Substitutions in a nanobody designed against a HAD hydrolase

The target was a family IB HAD hydrolase from Candida/Metschnikowiaceae.

Target sequence: MAQAARTARVVVMDWDETITKRDTTALVAQTAYRCKSGLTDFSHYTKIYMDAYNMYLAKWLERNNLEQEIEFQRGLKEVEMTLISAIERDGLFKGLTKGDLAESANAVEIQPGFVEFVKKIQNESPLYILSVNWSRTLIEAALQRAGVTGITVLANELEFHGNVSTGHFESDIDIRTGCDKIVELRKIKEKHGLAVIYVGDSSGDVLPIIEADTGVVIEGGRATKYIEALGYTVDNVENKTGIVPGIYGASWKQLLHLW

Starting nanobody, numbered sequentially along the chain: QLQLQESGPGLVKPSETLSLTCTVSGGSVSDSDYVWSWIRQPPGKGLEWIGHIINVETTDYNPSLENRVTISVDTSKNQFSLKLSSVTAADTAVYYCARPHPYSPMSSLNDYRGQGTLVTVSS

A model of the two together, with the target as the first chain:
């Protein structure tokens, strides 16, 4: 092609361990324990989740095709909501402020090459973060600290009365599984009428990676084995001169170079 | 890339001690941001949490097993281990090591789990 069609594409990115080096949903949870006292140890919620997840997983052997992965992710939502309901029932996050969550964003570590990638493409392509994380406030604070603007963040969020959390999650957005992610990805594609690039790292990204026009497993990500088990090929970018349809493994620096 | 690999005997006699080791590569067992866990799946049943260790020394065990379980860390080998004493046929299972985050186990439990090793308790 004589010229890359950079403005012809939307970029949608997972957050945790795709843009960040470490899981940051943990920072949301830790905010409660930093700011409040007398809380039940978080291992209580871990056990609730693990019991529900293990019971669900026991119904499944292998997932060898896309239909099985979709069915798995669809049913996984009830498991995820078991944890969320327990957190809401106990009011774990009740009383936290937006400032408390923004303070916890100080611990976020950004993957090398991400900021440079965004700064190169942000004036040419719409940018989205699509995350199952519990705090859009934390994500936005971390982006601000990194000097990154112009990204639409689609993530769960605590419900606030003024500046103070009610202990519930907002009902307006509810992104808990890979199935929820592909619903949002399709809305983004319809809104822009453009090819979509999705960048992710883990089993929760398998469905959106396959759904996108170009799917990327970020370097170090664990999604490749699940994608290949479903019968798809994850190529490397070693011999590519541009970003084309397919599924690839790449670092942020490699994506920048290929843009 | 974090990798976890279980090792140890596949056959253990009743009343003896089951002993497994998880070798960690691409990460450190000393990383205090994570827990290092043992889980198991008996034949035809769901996964059962056995216990975990954090900060090299702080343990928490499944109450149903706590009298028989020891989890420990060897930082020099970057390993953590499980000992389960006084085993019976009910302890036959596939055993996995895992690295869930203490405050966010949902996103990492399935992704950061070893391949598993079958341990059969049989005379």
């Amino acid at each position: 092609m004589a010229q890359a069609a950079r403005t012809a594409r939307v970029v949608v990115m997972d957050w945790d361990e795709t843009i960040t080096k470490r899981d940051t949903t943990a920072l949301v949870a830790q905010t409660a324990y930093r700011c409040k006292s007398g809380l039940t140890d978080f291992s209580h919620y871990t056990k609730i989740y693990m019991d529900a997840y293990n019971m669900y997983l026991a119904k499944w052997l292998e997932r060898n095709n896309l239909e099985q992965e979709i069915e798995f992710q669809r049913g996984l939502k009830e498991v995820e909501m078991t944890l969320i309901s327990a957190i809401e029932r106990d009011g774990l996050f009740k009383g936290l402020t937006k400032g408390d969550l923004a303070e916890s964003a100080n611990a976020v570590e950004i993957q090398p090459g991400f900021v440079e990638f965004v700064k190169k493409i942000q004036n040419e392509s719409p940018l989205y973060i699509l995350s199952v994380n519990w705090s859009r406030t934390l994500i936005e604070a971390a982006l601000q600290r990194a000097g990154v603007t112009g990204i639409t963040v689609l993530a769960n969020e605590l419900e606030f009365h003024g500046n103070v959390s009610t202990g519930h999650f907002e009902s307006d957005i509810d992104i808990r599984t890979g199935c929820d992610k592909i619903v949002e990805l399709r809305k983004i594609k319809e809104k822009h009428g453009l090819a979509v690039i999705y960048v992710g790292d883990s089993s929760g990204d398998v469905l959106p990676i396959i759904e996108a026009d170009t799917g990327v497993v970020i370097e170090g990500g664990r999604a490749t084995k699940y994608i290949e088990a479903l019968g798809y090929t994850v190529d490397n970018v070693e011999n590519k001169t541009g970003i084309v349809p397919g599924i690839y493994g790449a670092s942020w620096k490699q994506l920048l170079h290929l843009w | 890339q974090l990798q976890l690999q279980e090792s140890g005997p596949g056959l253990v006699k009743p009343s003896e001690t089951l002993s497994l080791t998880c070798t960690v590569s691409g990460g450190s067992v000393s990383d205090s941001d994570y827990v290092w866990s043992w889980i198991r799946q008996p034949p035809g049943k769901g996964l059962e949490w056995i216990g975990h260790i954090i900060n090299v020394e702080t343990t928490d065990y499944n109450p149903s097993l706590e009298n028989r379980v020891t989890i420990s860390v060897d930082t020099s080998k970057n390993q953590f281990s499980l000992k389960l004493s006084s085993v019976t046929a009910a302890d036959t299972a596939v055993y996995y090591c895992a690295r869930p985050h203490p405050y966010s186990p949902m996103s990492s439990l399935n992704d950061y789990r070893g391949q598993g090793t079958l341990v059969t308790v049989s005379s």

All structures and binding effects are computed predictions, not measurements, and may be mistaken.

1. D111I altered the binder's CDR3 loop, where aspartate had hydrogen-bonded to the side chain and backbone of target S203 and rested against target R222. The substitution was predicted to be damaging, leaving the starting design as the current lead. No reliable pose emerged, but an isoleucine side chain cannot form those hydrogen bonds, which was a likely cost.

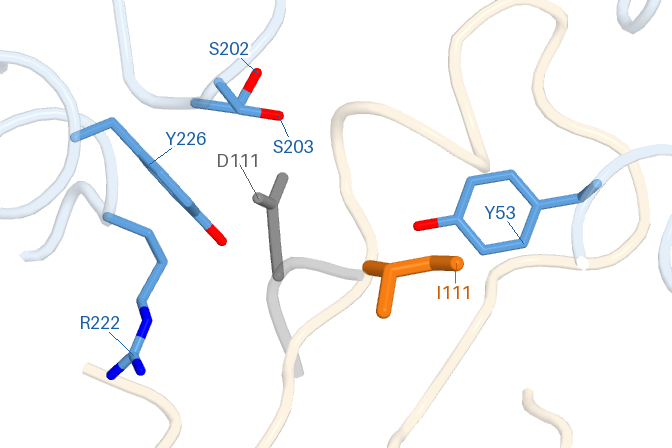
D111I near target S203 and R222, with the old side chain in gray, the new one in orange and target residues in blue. Each close-up shows one of several predicted models, with close polar atoms joined by dashes; the text follows the consensus of the predictions, so the two can differ.

2. D111W exchanged the same aspartate, the partner of target S203, for a large aromatic residue. This variant also came out behind in the prediction. Its placement was uncertain, although the result suggested that added surface could not make up for a small, charged hydrogen-bond acceptor.

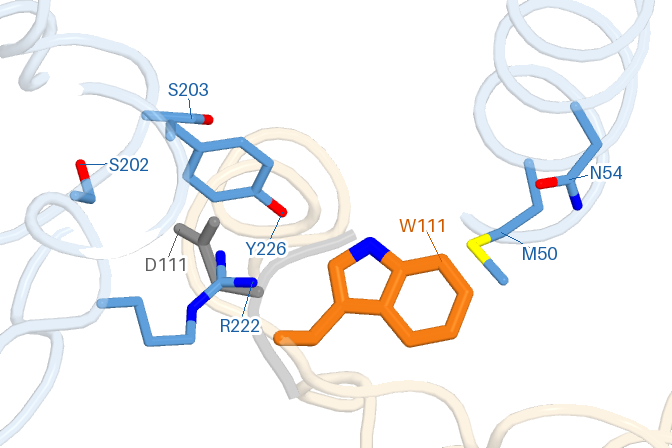
D111W with target M50, N54, S203, R222 and Y226.

3. Y103N replaced a CDR3 tyrosine that lay against the target's helical residues A26, A29 and F42. The variant was expected to be a weaker binder. Its contacts could not be assigned with confidence; presumably asparagine was too small and polar to cover this nonpolar patch.

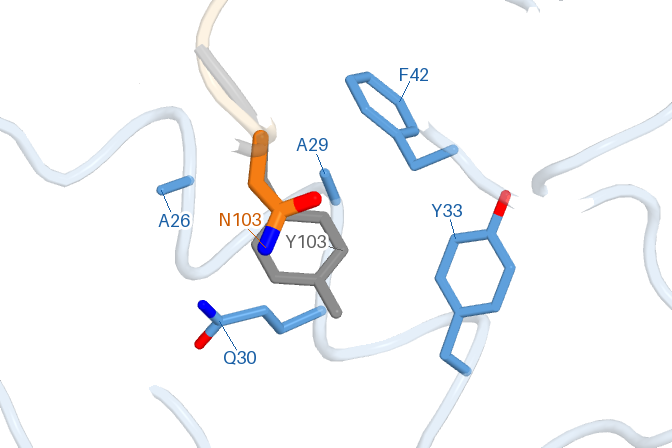
Y103N beside target A26, A29, Q30, Y33 and F42.

4. D111V put a compact, branched side chain in place of the aspartate bonded to target S203. It was predicted to bind far more weakly, again without a dependable pose. Hydrophobic residues of quite different sizes had all lost ground here, pointing to the missing carboxylate as the shared cause, though not explaining why valine cost the most.

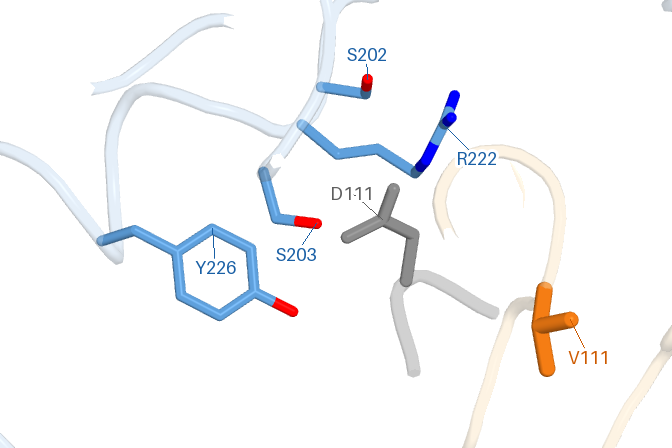
D111V, superimposed on the earlier design's pose, with target S202, S203, R222 and Y226.

5. P102L changed a CDR3 proline that only grazed target F42 and T46. The variant came out far ahead in the prediction and became the current lead. Leucine settled against target S43 and T46 and made a backbone hydrogen bond to T46, while binder P105 gained contact with target Y49. The longer side chain probably fitted the helix surface better, and removing proline, which restricts the backbone and lacks an amide hydrogen, may also have helped.

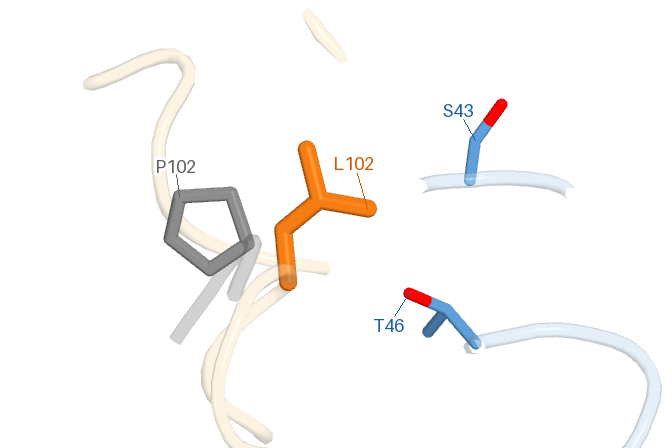
P102L next to target S43 and T46.

6. P100S replaced another CDR3 proline, this one in marginal contact with target M50. The substitution was predicted to be advantageous and was carried forward alongside P102L. Serine made just as little contact with that methionine, so the contacts did not explain the gain. A less constrained loop was one possibility.

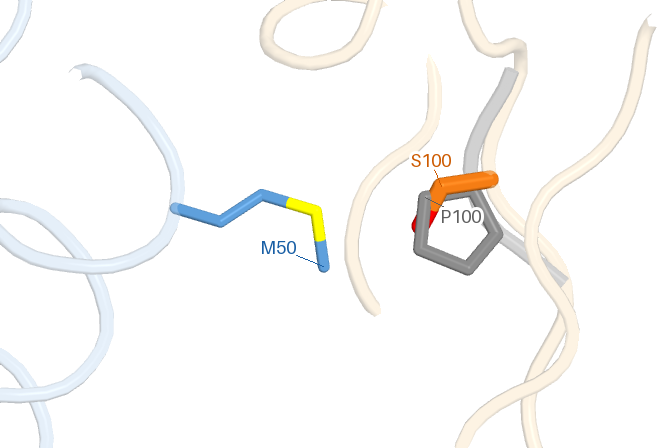
P100S and target M50.

7. L102N put a polar amide where leucine had leaned on target S43 and T46. The variant was expected to be a much weaker binder than the current lead. The backbone hydrogen bond survived, but the side-chain packing disappeared, and binder V35 lost contact with target M50. Among other shifts, binder D31 and D33 gained salt bridges to target R22, apparently too little to offset the lost packing.

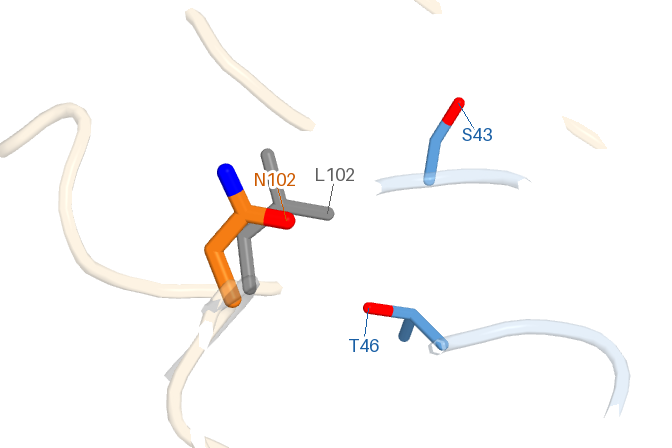
L102N with target S43 and T46.

8. S107K introduced a positive charge at a CDR3 serine that hydrogen-bonded to target D23. Predicted binding was essentially unchanged, and serine was retained. Lysine formed salt bridges with target E17 and D201, while binder D111 lost a hydrogen bond to target Y226. The new ion pairs may only have repaid the lost bonds and the cost of stripping water from charged groups.

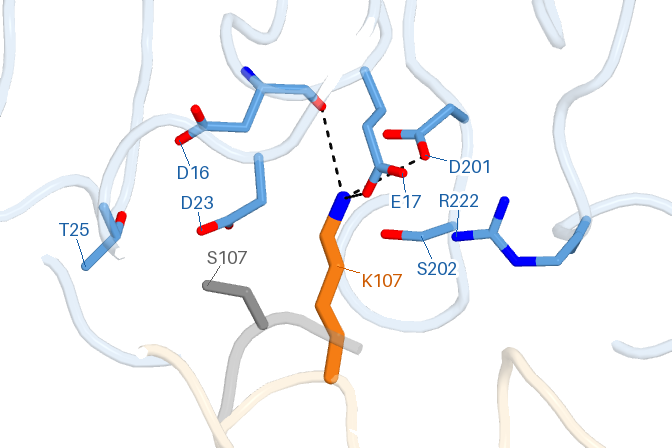
S107K among target E17, D23, D201 and their neighbors.

9. In L109P, proline took the place of a CDR3 leucine that touched target Y49 and Y53. The change was predicted to be tolerated but was not kept. Proline held on to target Y53 alone, while binder S108 gained a hydrogen bond to target R222 and binder D111 packed against target S203. These gains and losses plausibly canceled.

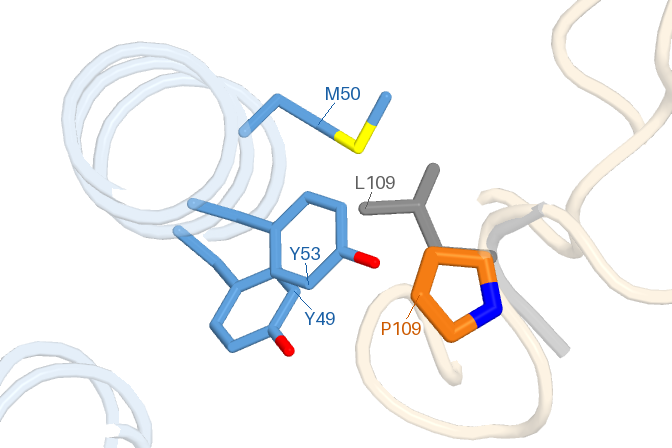
L109P beside target Y49, M50 and Y53.

10. N110M replaced a CDR3 asparagine that hydrogen-bonded to target Y53 and, through its backbone, to target Y226. The variant came out level in the prediction, so the current lead stood. Methionine preserved the backbone bond and gave up the other for packing against target L57, seemingly an even trade.

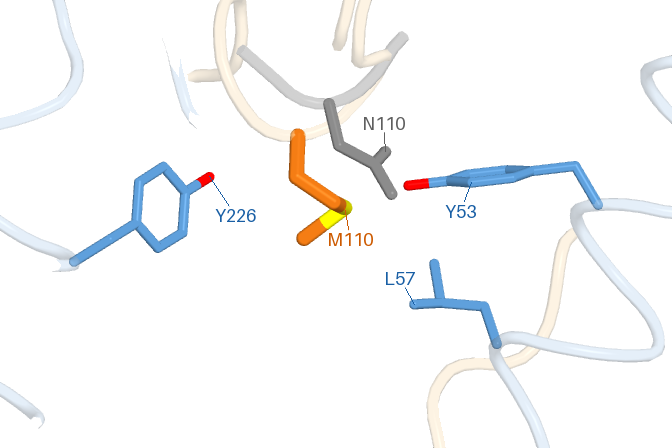
N110M with target Y53, L57 and Y226.

11. Y103L substituted an aliphatic side chain for the ring that, in the current lead, covered target A26, A29, Q30, Y33 and F42. This design was predicted to bind more weakly. Leucine still reached target A26, Q30 and F42, but not A29 or Y33. Together with step 3, this suggested that the patch needed a broad side chain, and that hydrophobicity alone was insufficient.

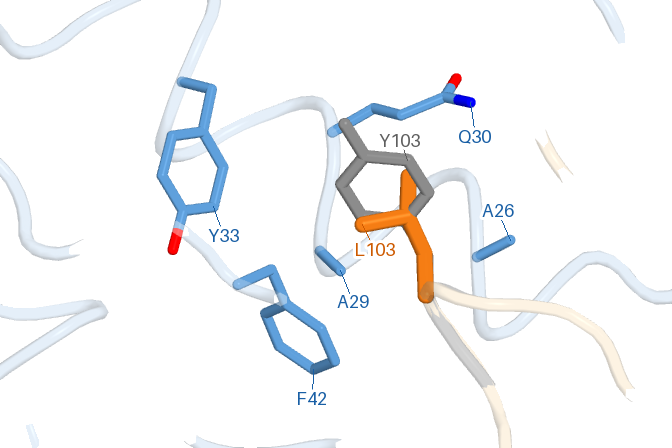
Y103L near target A26, A29, Q30, Y33 and F42.

12. L102T placed a short, hydroxyl-bearing residue where leucine met target S43 and T46. The substitution was predicted to be severely damaging. Like asparagine in step 7, threonine kept only the backbone hydrogen bond to target T46. The benefit in step 5 therefore seemed to depend on side-chain packing, beyond the mere removal of proline.

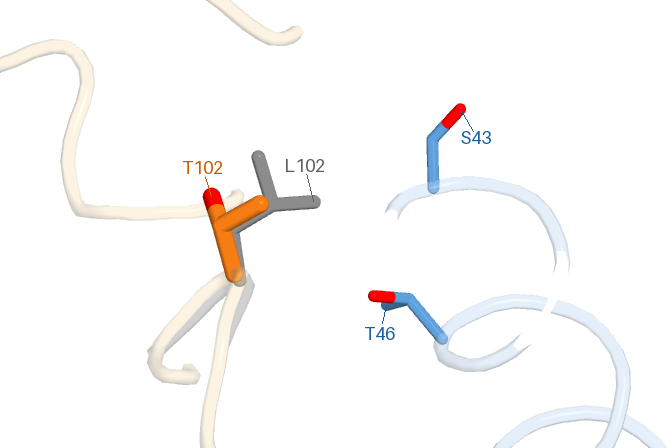
L102T alongside target S43 and T46.

13. N110Y brought an aromatic ring to the position where asparagine bonded to target Y53 and Y226. The variant was predicted to bind more tightly and became the current lead. Tyrosine lay against target Y53 and L57 and hydrogen-bonded to target N54. Elsewhere, binder framework residue G46 gained a backbone-to-backbone hydrogen bond with target W60, and binder D111 added packing against target S203 and a backbone bond to target K225. Tyrosine probably outdid asparagine and methionine because its side chain supplied both packing and a polar bond.

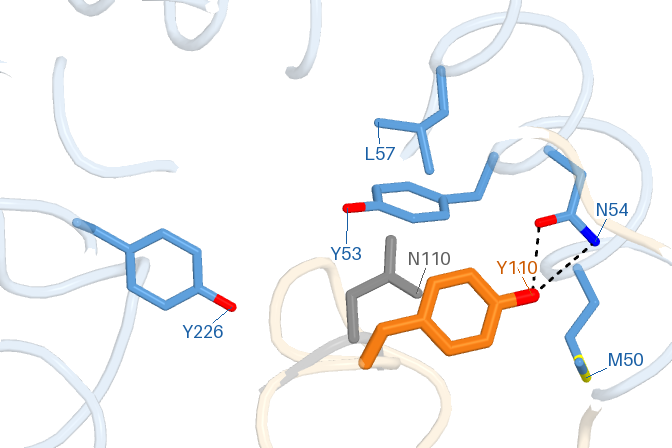
N110Y with target Y53, N54, L57 and Y226.

14. M106V shortened a CDR3 methionine that reached target T25, V132 and W134 and made a backbone hydrogen bond to target Y49. The prediction showed no appreciable difference, and methionine stayed. Valine kept the backbone bond but lost the packing, while binder S104 picked up contact with target T25. Methionine's contacts thus appeared either modest in value or readily compensated.

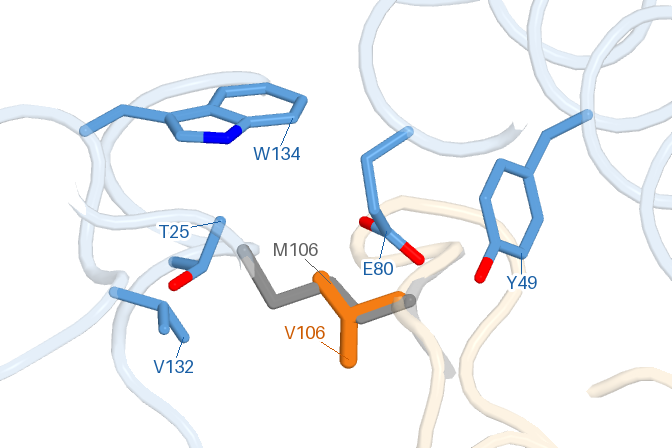
M106V among target T25, Y49, V132 and W134.

15. Y103W enlarged the ring resting on target A26, A29, Q30 and F42. It was predicted to be tolerated, without displacing the current lead. Tryptophan maintained those contacts and extended to target Y33. Either aromatic residue seemed broad enough for the patch, with little to gain from extra size.

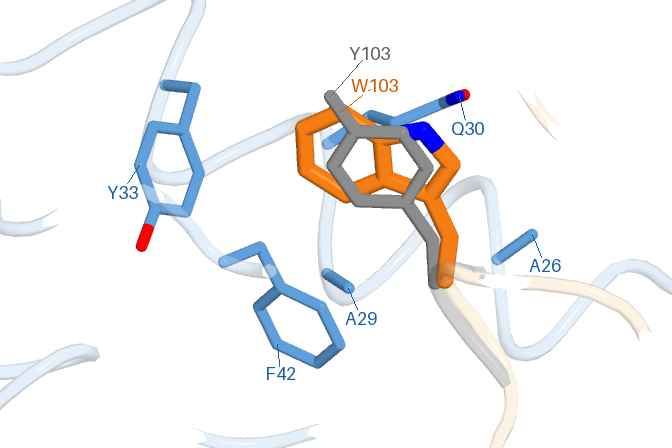
Y103W with target A26, A29, Q30, Y33 and F42.

16. H101S removed a CDR3 imidazole ring that sat against target A26. The variant was expected to bind about as well as the current lead and was not adopted. Serine scarcely reached that alanine, and binder S104 gained contact with target T25. The histidine's packing probably contributed little.

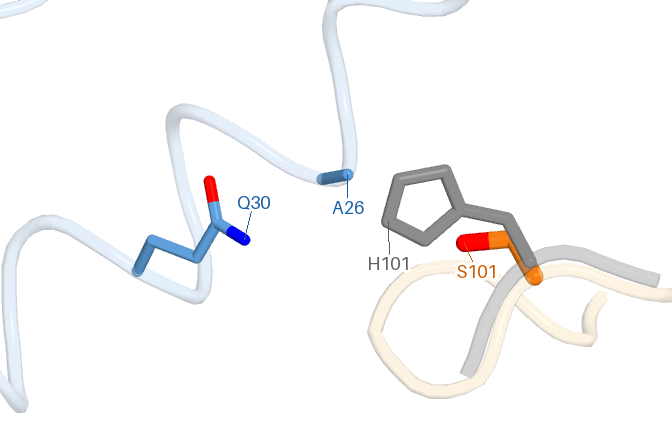
H101S near target A26 and Q30.

17. L102K set a long, charged side chain where leucine contacted target S43 and T46. It came out neither ahead nor behind in the prediction, and leucine remained. Lysine kept the backbone bond, packed against target F42 and S43, and formed a salt bridge with target D41. Binder I54 also gained contact with target S43 and T46, and binder N55 hydrogen-bonded to target D41. Lysine's hydrocarbon stem likely provided packing that asparagine and threonine could not.

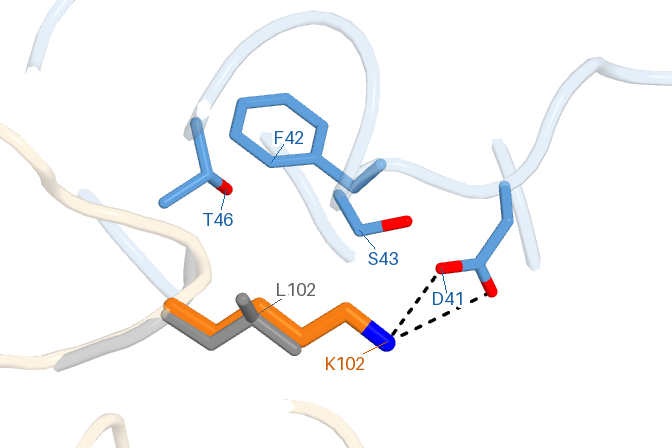
L102K beside target D41, F42, S43 and T46.

The best design overall carried P100S+P102L+N110Y. It was expected to be a much stronger binder than the starting nanobody, and its interface was modeled with confidence.

Final sequence: QLQLQESGPGLVKPSETLSLTCTVSGGSVSDSDYVWSWIRQPPGKGLEWIGHIINVETTDYNPSLENRVTISVDTSKNQFSLKLSSVTAADTAVYYCARSHLYSPMSSLYDYRGQGTLVTVSS

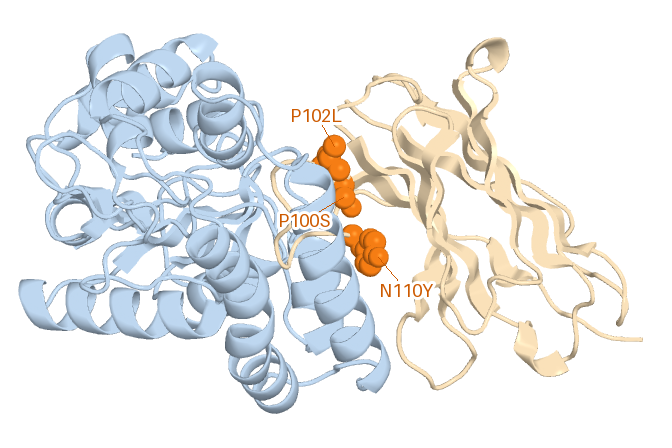
The whole final complex, with the target in pale blue, the binder in pale orange and the side chains of P100S+P102L+N110Y as orange spheres.

Against this target, the predictions favored an interface carried mainly by binder CDR3 positions 102, 103, 110 and 111. Position 102 called for a side chain long enough to pack on the helix around target S43, either leucine or lysine. Position 103 suited a broad aromatic residue, tyrosine or tryptophan, over target A26, A29 and F42. Position 110 did best with tyrosine, which combined packing on target Y53 and L57 with a hydrogen bond to target N54. At 111, aspartate bonded to target S203 was preferred to every alternative tried.

Elsewhere in the binder loop, serine was favored over proline at 100, and positions 101, 106, 107 and 109 each accepted the one substitution tested, although new salt bridges at 107 brought no net predicted gain. The choices the predictions argued against were proline at 100 or 102, short polar residues at 102, smaller nonaromatic residues at 103, and hydrophobic replacements for the aspartate at 111.